# Recognition of a protein-glutamate methylesterase by a helical minibinder

This site on the protein-glutamate methylesterase of a Moraxellaceae bacterium posed a problem of mixed chemistry. Its loops presented tryptophan and phenylalanine rings among histidines and other polar groups, while a helix displayed aliphatic side chains beside positively charged arginines. A partner had to cover nonpolar surface while accommodating groups that would otherwise interact with water.

Target sequence: MARRRVAADPAYSVLAIGASWGGVEALSRFVATLPATWSLPVIIVQHQHATSGTALERILSRQTVLEVIDVNDKQVIESGKIYIAPANYHLLVENDKSFSLSTDAPVNFSRPSIDVTFGSIVDVYAGKCIGVLLTGANEDGVEGMKRIHECGGFTVAQNPDEAEVPTMPAAAIAAGVVDRIACLNEIVPIIIKQLSDGKE

Starting binder, 76 residues: MTYEELVDLMAEVYDEMGADTEEEREAAKAEIVRRYMEAMRRDGEVDDDNEDYENELLSQVFYVVDYMQYLLEKER

This is the structural model for those sequences.
């Protein structure tokens, strides 16, 4: 009796998030809003000093029931898991949907770099990606957001009035590559709606 | 401590210690980080028993101080 829609291929296959100064708190609040039923892989690039350990993985793990993983080389990307780019490596996505780690020079004074990872995601997923850019003092991430936006992906920037440091999200907004501006607690609801609309 | 307060702290420490030589810049960085962490502990934002948060905060402060020093040298 009830009409069933046959789902088309998913419009989005990955969620990518970039942050810098203020990012630990922003990311903590963000992952806390992900429902237990969340299905997209989540890839996080937080700017870190080269000597950082794995504390961010443990901090975020306390905020969500989803598995949080500090990425290892050649790790396969799985639905519903949260992946953190390790310090002092660039995090890349390969065509076989696994990660690789690179020691190429820093980009935008950063390794990991948001632009490097987002660009790599676009190279593999094209427009089937969602990009989120949060608080930060650097401009890293703007070109990555542009890549996602121009390929038909969906882009969200943290509201600069909310961000601890507005520089990073404001730069993406000024570049005209942000589809939605939102405060932290609104971002996941916006994405969920976009996922529903994109399944049409 | 806010990002703006960290920027002010950096300027204050550079005035006190100098930042013209690599030795001065390294000494200033260590002092900036020390004062920032002391303020965060004083304000109750870092507890002695939350090692993960403290380690991650150190990472962020070192990153930002290095980045700001890079920006200042670029302006020369």
């Amino acid at each position: 009796m009830a009409r069933r829609r046959v789902a088309a291929d998913p419009a989005y296959s990955v969620l990518a998030i970039g942050a810098s100064w203020g990012g630990v708190e922003a990311l903590s609040r963000f992952v806390a809003t992900l429902p237990a039923t969340w299905s997209l892989p989540v890839i996080i690039v937080q700017h870190q000093h080269a000597t950082s350990g794995t504390a961010l993985e443990r901090i975020l793990s306390r905020q969500t029931v989803l598995e949080v993983i500090d990425v290892n080389d050649k790790q396969v990307i799985e639905s519903g898991k949260i992946y953190i780019a390790p310090a002092n490596y660039h995090l890349l996505v390969e065509n076989d949907k696994s990660f690789s780690l690179s020691t190429d020079a820093p980009v935008n004074f950063s390794r990991p770099s948001i632009d490097v990872t987002f660009g790599s995601i676009v190279d593999v997923y094209a427009g089937k990606c969602i990009g989120v850019l949060l608080t930060g003092a650097n401009e890293d991430g703007v070109e990555g957001m542009k890549r996602i936006h121009e390929c038909g992906g969906f882009t969200v920037a943290q509201n600069p009035d909310e961000a601890e440091v507005p520089t990073m999200p404001a730069a993406a907004i000024a570049a005209g590559v942000v589809d939605r501006i939102a405060c932290l607690n609104e971002i996941v609801p916006i994405i969920i709606k976009q996922l529903s609309d994109g399944k049409e | 401590m806010t990002y703006e307060e960290l920027v002010d702290l950096m300027a204050e420490v550079y005035d006190e210690m100098g930042a013209d030589t690599e030795e001065e810049r390294e000494a200033a960085k260590a002092e900036i980080v020390r004062r920032y962490m002391e303020a965060m502990r004083r304000d109750g934002e870092v507890d002695d028993d939350n090692e993960d948060y403290e380690n991650e905060l150190l990472s962020q402060v070192f990153y930002v101080v290095d980045y700001m020093q890079y920006l200042l040298e670029k302006e020369r």

The binder laid its third helix along the site, with its first and second helices also reaching target W21. All structures and binding outcomes described here came from computation, and none was measured. Each variant was compared with the parent sequence, meaning the best design up to that point.

1. Y63M+D66H was strongly disfavored by the calculation. In the parent's third helix, Y63 lay against target H47, Q48 and H49 and hydrogen-bonded to target H47, S110 and N138. Binder D66 hydrogen-bonded to target H49 and touched F109. The variant could not be placed reliably on the target, so its contacts were unknown. Loss of the ring, the carboxylate or both may have been responsible.

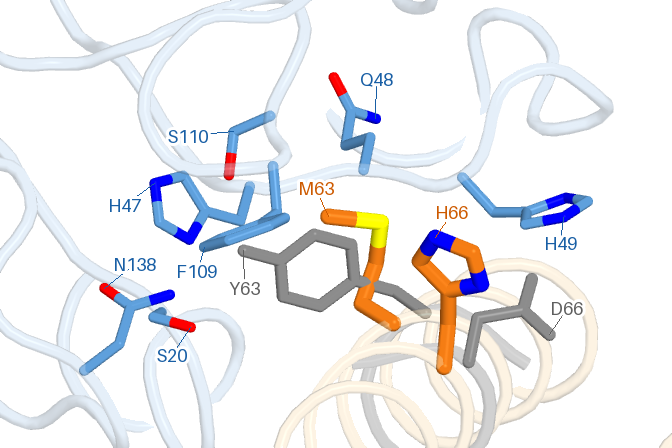
Y63M+D66H near target H47, H49, F109 and N138, with old side chains in gray, new ones in orange and target residues in blue. These views use one predicted model apiece and draw its polar contacts as dashes; the discussion ignores those that don't recur across predictions.

2. With T2H+Y3N, computed binding went down sharply. Y3, in the binder's first helix, had rested against target W21, A137 and V165, whereas asparagine only grazed W21 and V165. Binder L6 also lost contact with target W21, although binder L57 gained it. H2, in the binder's opening loop, formed a hydrogen bond to target E164, which apparently could not repay the lost aromatic packing.

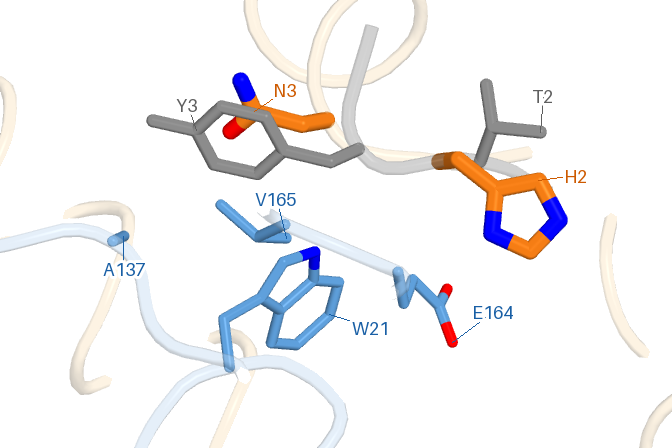
T2H+Y3N beside target W21, A137, E164 and V165.

3. E56F+S59T left computed binding about level and was not kept. In the third helix, F56 gave up the glutamate's hydrogen bond to target Q48 but kept its packing against V24, L56 and I59 and spread over neighboring target residues. Binder T59 retained the serine's hydrogen bond to target S52 but lost that to the H49 backbone. Wider packing may have offset the polar losses.

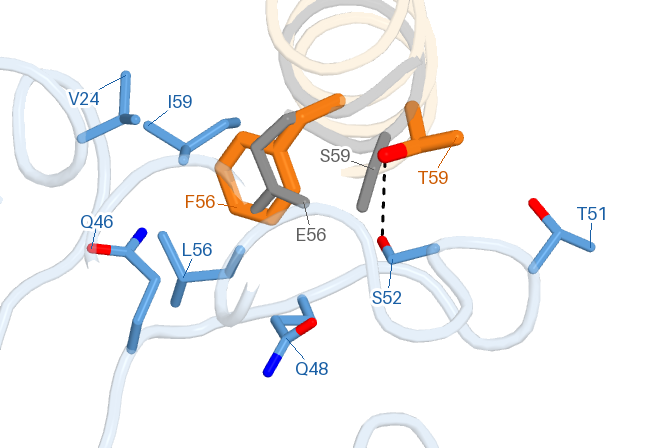
E56F+S59T with target V24, Q48, S52, L56 and I59.

4. The calculation heavily disfavored Y3H+D52A. The swaps removed both the tyrosine beside target W21 and a third-helix aspartate that formed salt bridges with target R58 and R62. No dependable bound arrangement emerged, so the damage could not be divided between the smaller ring and the missing charge.

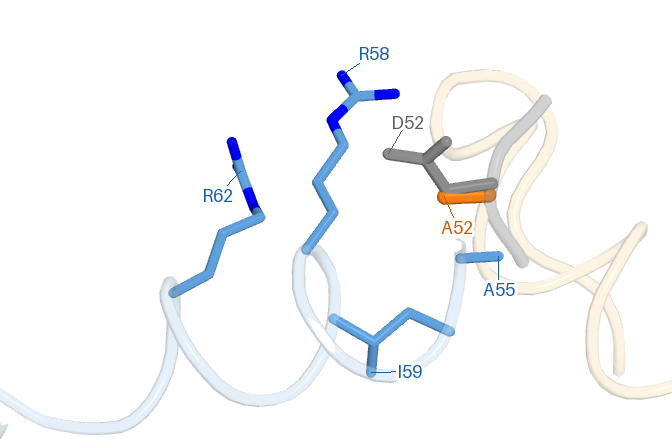
D52A opposite target A55, R58, I59 and R62.

5. Computed binding went down with T2M+S59T. Binder M2, like the threonine before it, merely brushed target E164. Binder T59 again lacked the bond to the target H49 backbone, and neighboring E56 lost its hydrogen bond to target Q48 and its contact with target L56. The branched threonine may have disturbed this polar patch, here without a phenylalanine to compensate, though the methionine could also have contributed.

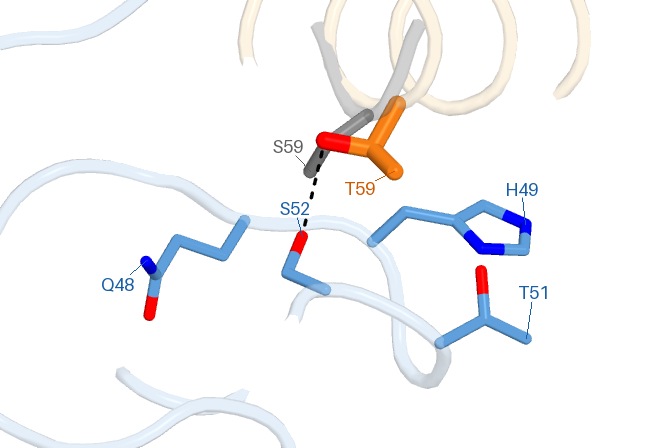
S59T among target Q48, H49, T51 and S52.

6. N55E+F62M was favored by the calculation and became the parent sequence. In the third helix, N55 had scarcely reached target A55, while glutamate packed against it and formed a salt bridge with target R58. Binder M62 preserved the phenylalanine's contact with target H49, although binder E56 lost its hydrogen bond to target Q48. Added negative charge beside the arginines was a plausible source of the gain, but neither swap was tested alone.

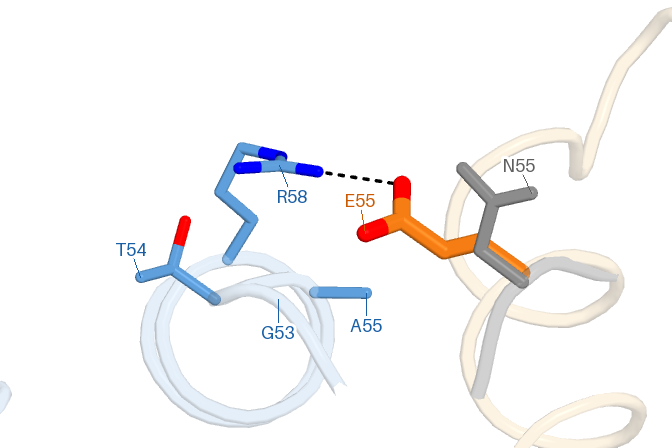
N55E alongside target G53, T54, A55 and R58.

7. Y53L+E56A made little difference to computed binding, and the parent sequence stood. Both third-helix side chains shrank: L53 barely reached target V24, on which tyrosine had packed, and A56 kept V24 but let go of target L56 and I59. Binder E55 meanwhile gained hydrogen bonds to the backbone of target G53 and T54. Either the lost packing mattered little or such adjustments made up for it.

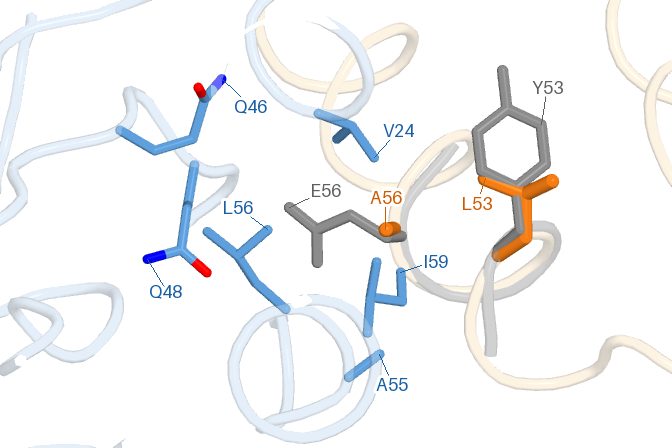
Y53L+E56A near target V24, Q48, L56 and I59.

8. V61I+D66Y was disfavored by the calculation. Isoleucine at binder position 61 met target W21 as valine had. Farther along the third helix, Y66 still touched target F109 but lacked the aspartate's hydrogen bond to target H49. That loss offered the likelier explanation, suggesting that a short hydrogen-bond acceptor suited the histidine better than a bulky ring.

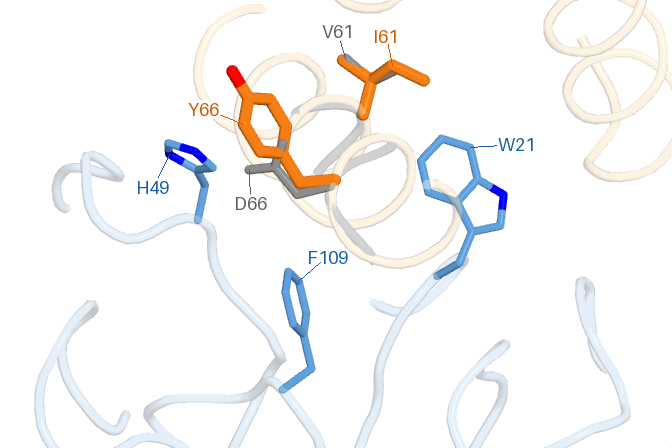
V61I+D66Y with target W21, H49 and F109.

9. For E55R+D66Y, computed binding went down steeply. Binder R55 replaced the salt bridge to target R58 with a close approach of positive charges, and binder Y66 again failed to hydrogen-bond to target H49. Hydrogen bonds from binder Q60 also shifted. Because this variant fared worse than the preceding one, which shared D66Y, electrostatic repulsion probably added to the penalty.

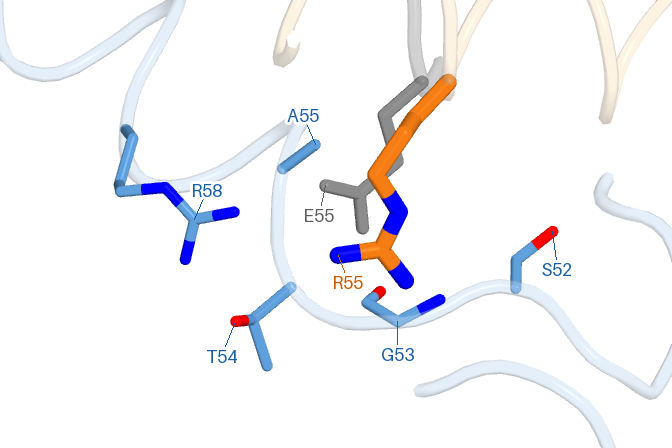
E55R beside target S52, G53, A55 and R58.

10. The calculation disfavored D52I+Q60S. Binder I52 packed against target A55, R58 and I59 but could not form the aspartate's salt bridges. In the middle of the third helix, S60 still touched target W21 but lost the glutamine's contact with target V24 and its hydrogen bonds to Q46 and the H47 backbone. Lost charge and shorter reach were both credible causes.

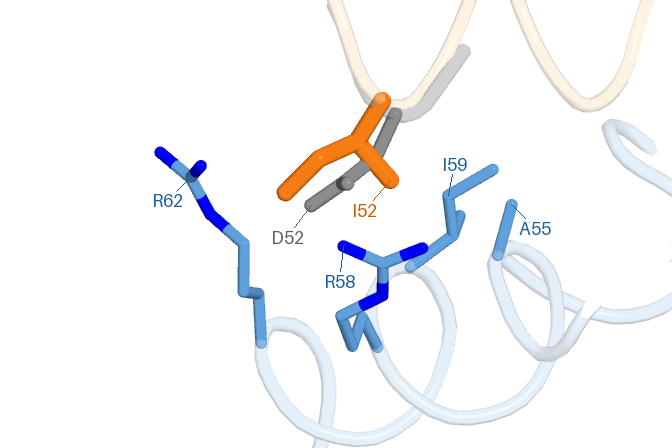
D52I facing target A55, R58, I59 and R62.

11. With L6F+V64Q, computed binding went up, and both swaps were carried forward. F6 in the first helix and Q64 in the third each maintained contact with target W21, and the glutamine added a hydrogen bond to the backbone of target A137. Elsewhere, binder E55 and E56 gained hydrogen bonds while Q60 and Y3 lost some. An aromatic neighbor for the tryptophan and a polar group near the target backbone may both have helped, but their effects were not separated.

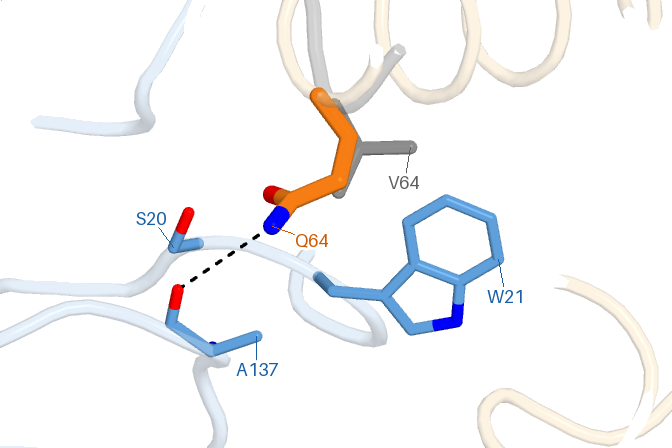
V64Q next to target S20, W21 and A137.

12. Y3M+D52F sent computed binding down. Binder M3 touched the same target residues as tyrosine had, and F52 lay against target R58 and R62 without pairing with their charges. The salt bridge from binder E55 to target R58 also disappeared, as did the hydrogen bond from binder Q64 to target A137. As with isoleucine, nonpolar contact seemed a poor substitute for aspartate at position 52, although each replacement there came with another swap.

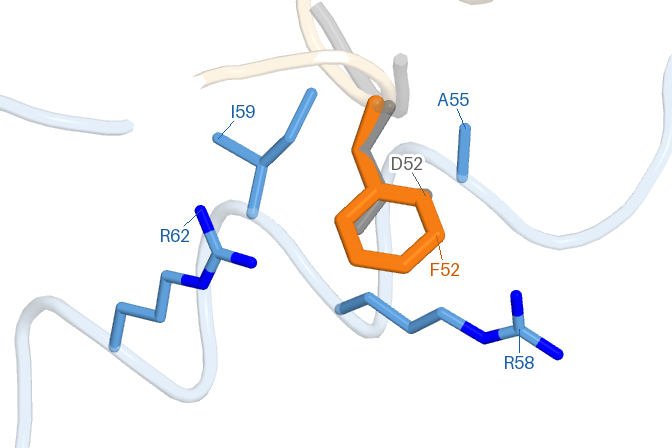
D52F with target A55, R58, I59 and R62.

13. S59N+Y70W was neither favored nor disfavored, and was set aside. Binder N59 kept a hydrogen bond to target S52 but lost those to Q48 and the H49 backbone. Toward the end of the third helix, W70 covered target N108 and F109 as tyrosine had. The contacts did not explain why the lost bonds cost so little.

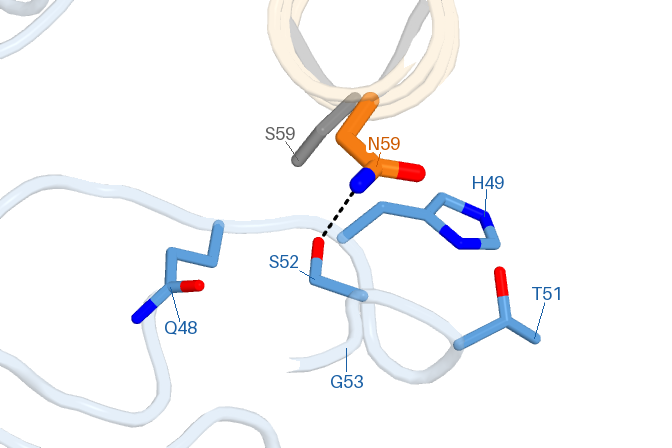
S59N near target Q48, H49, S52 and G53.

14. Y36R+Q64F was strongly disfavored by the calculation. Y36 had reached from the binder's second helix to target W21, whereas arginine found no lasting target contact. Binder F64 packed against target W21 and A137 but could not hydrogen-bond to the backbone, and binder E55 and S59 also lost hydrogen bonds. Removing the tyrosine from the tryptophan's surroundings, or crowding position 64 with a rigid ring, may have unsettled the wider interface.

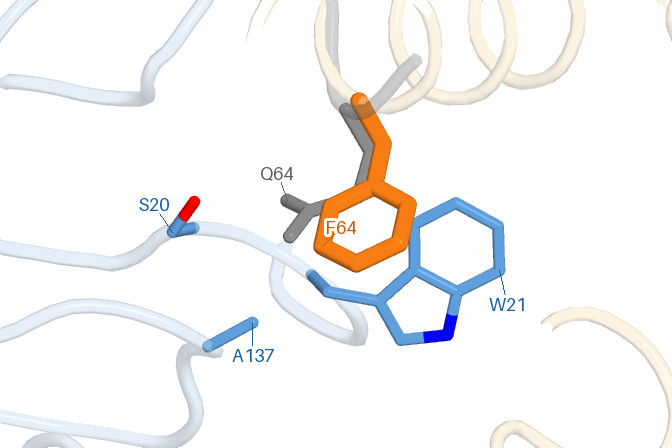
Q64F beside target S20, W21 and A137.

15. Computed binding was essentially unchanged by T2N+A30E, so the parent sequence was retained. Binder N2 only skimmed target E164, and position 30 in the second helix made no steady target contact before or after. The result was consistent with both positions lying outside the main interface.

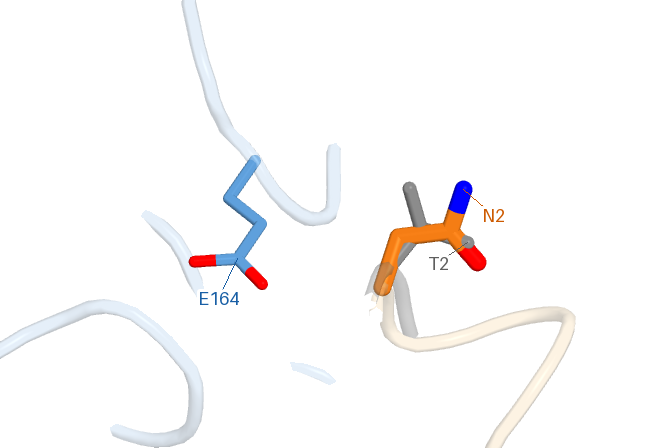
T2N and target E164.

16. Y63F+Q64E held computed binding about where it was and was not adopted. Binder F63 kept the ring's packing against target H47, Q48 and H49 while giving up the tyrosine's hydrogen bonds. Binder E64 stayed against target W21 without bonding to the A137 backbone. Unless the swaps offset each other, ring packing at 63 and a flexible polar side chain at 64 seemed to matter more than those particular bonds.

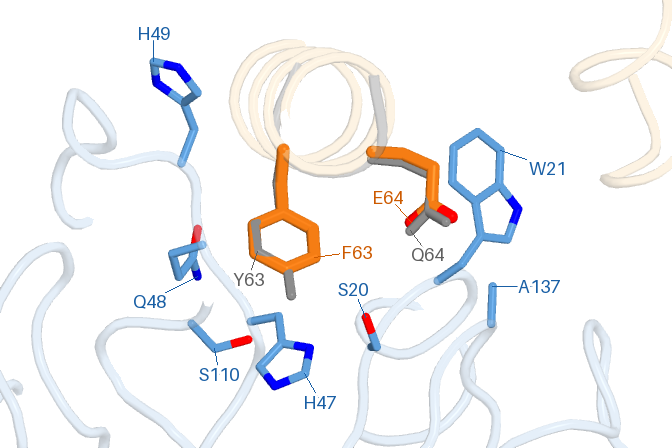
Y63F+Q64E among target W21, H47, Q48, H49, S110 and A137.

The best design was variant 11, which carried L6F+N55E+F62M+V64Q. The calculation favored it over the starting binder, and its interface was predicted with confidence.

Final sequence: MTYEEFVDLMAEVYDEMGADTEEEREAAKAEIVRRYMEAMRRDGEVDDDNEDYEEELLSQVMYQVDYMQYLLEKER

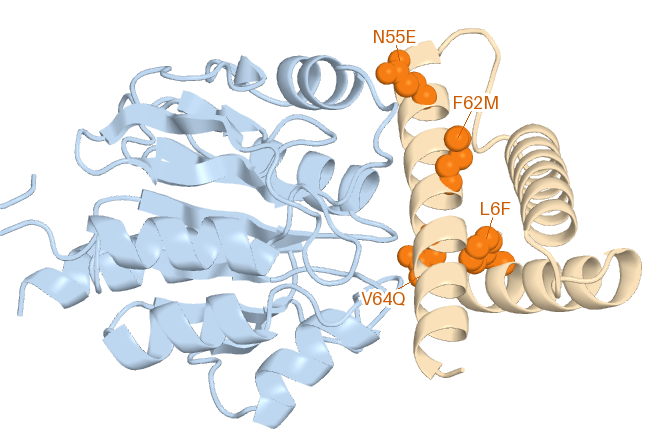
The final complex, with the target in pale blue, the binder in pale orange and the side chains changed from the start as orange spheres.

Taken together, the predictions favored a binder that surrounded target W21 and answered target R58 and R62 with negative charge. Binder Y3, F6 and Y36 supplied aromatic rings around the tryptophan, Q60 and Q64 combined packing with hydrogen bonds to the target backbone, and D52 and E55 paired with the arginines. Against the target's H47 to H49 loop, the preferred binder residues were an aromatic ring at 63 and aspartate at 66, with Y67 and Y70 covering target F109. Binder positions 30, 53, 56 and 62 appeared more permissive, and replacing S59 brought no predicted gain.

Because the swaps came in pairs, these preferences remained inferences. The predictions argued against small polar residues at binder position 3, nonpolar residues at 52, positive charge at 55, tyrosine at 66, and arginine at 36 combined with phenylalanine at 64. They favored keeping the aromatic packing intact and placing acidic side chains opposite the target's arginines.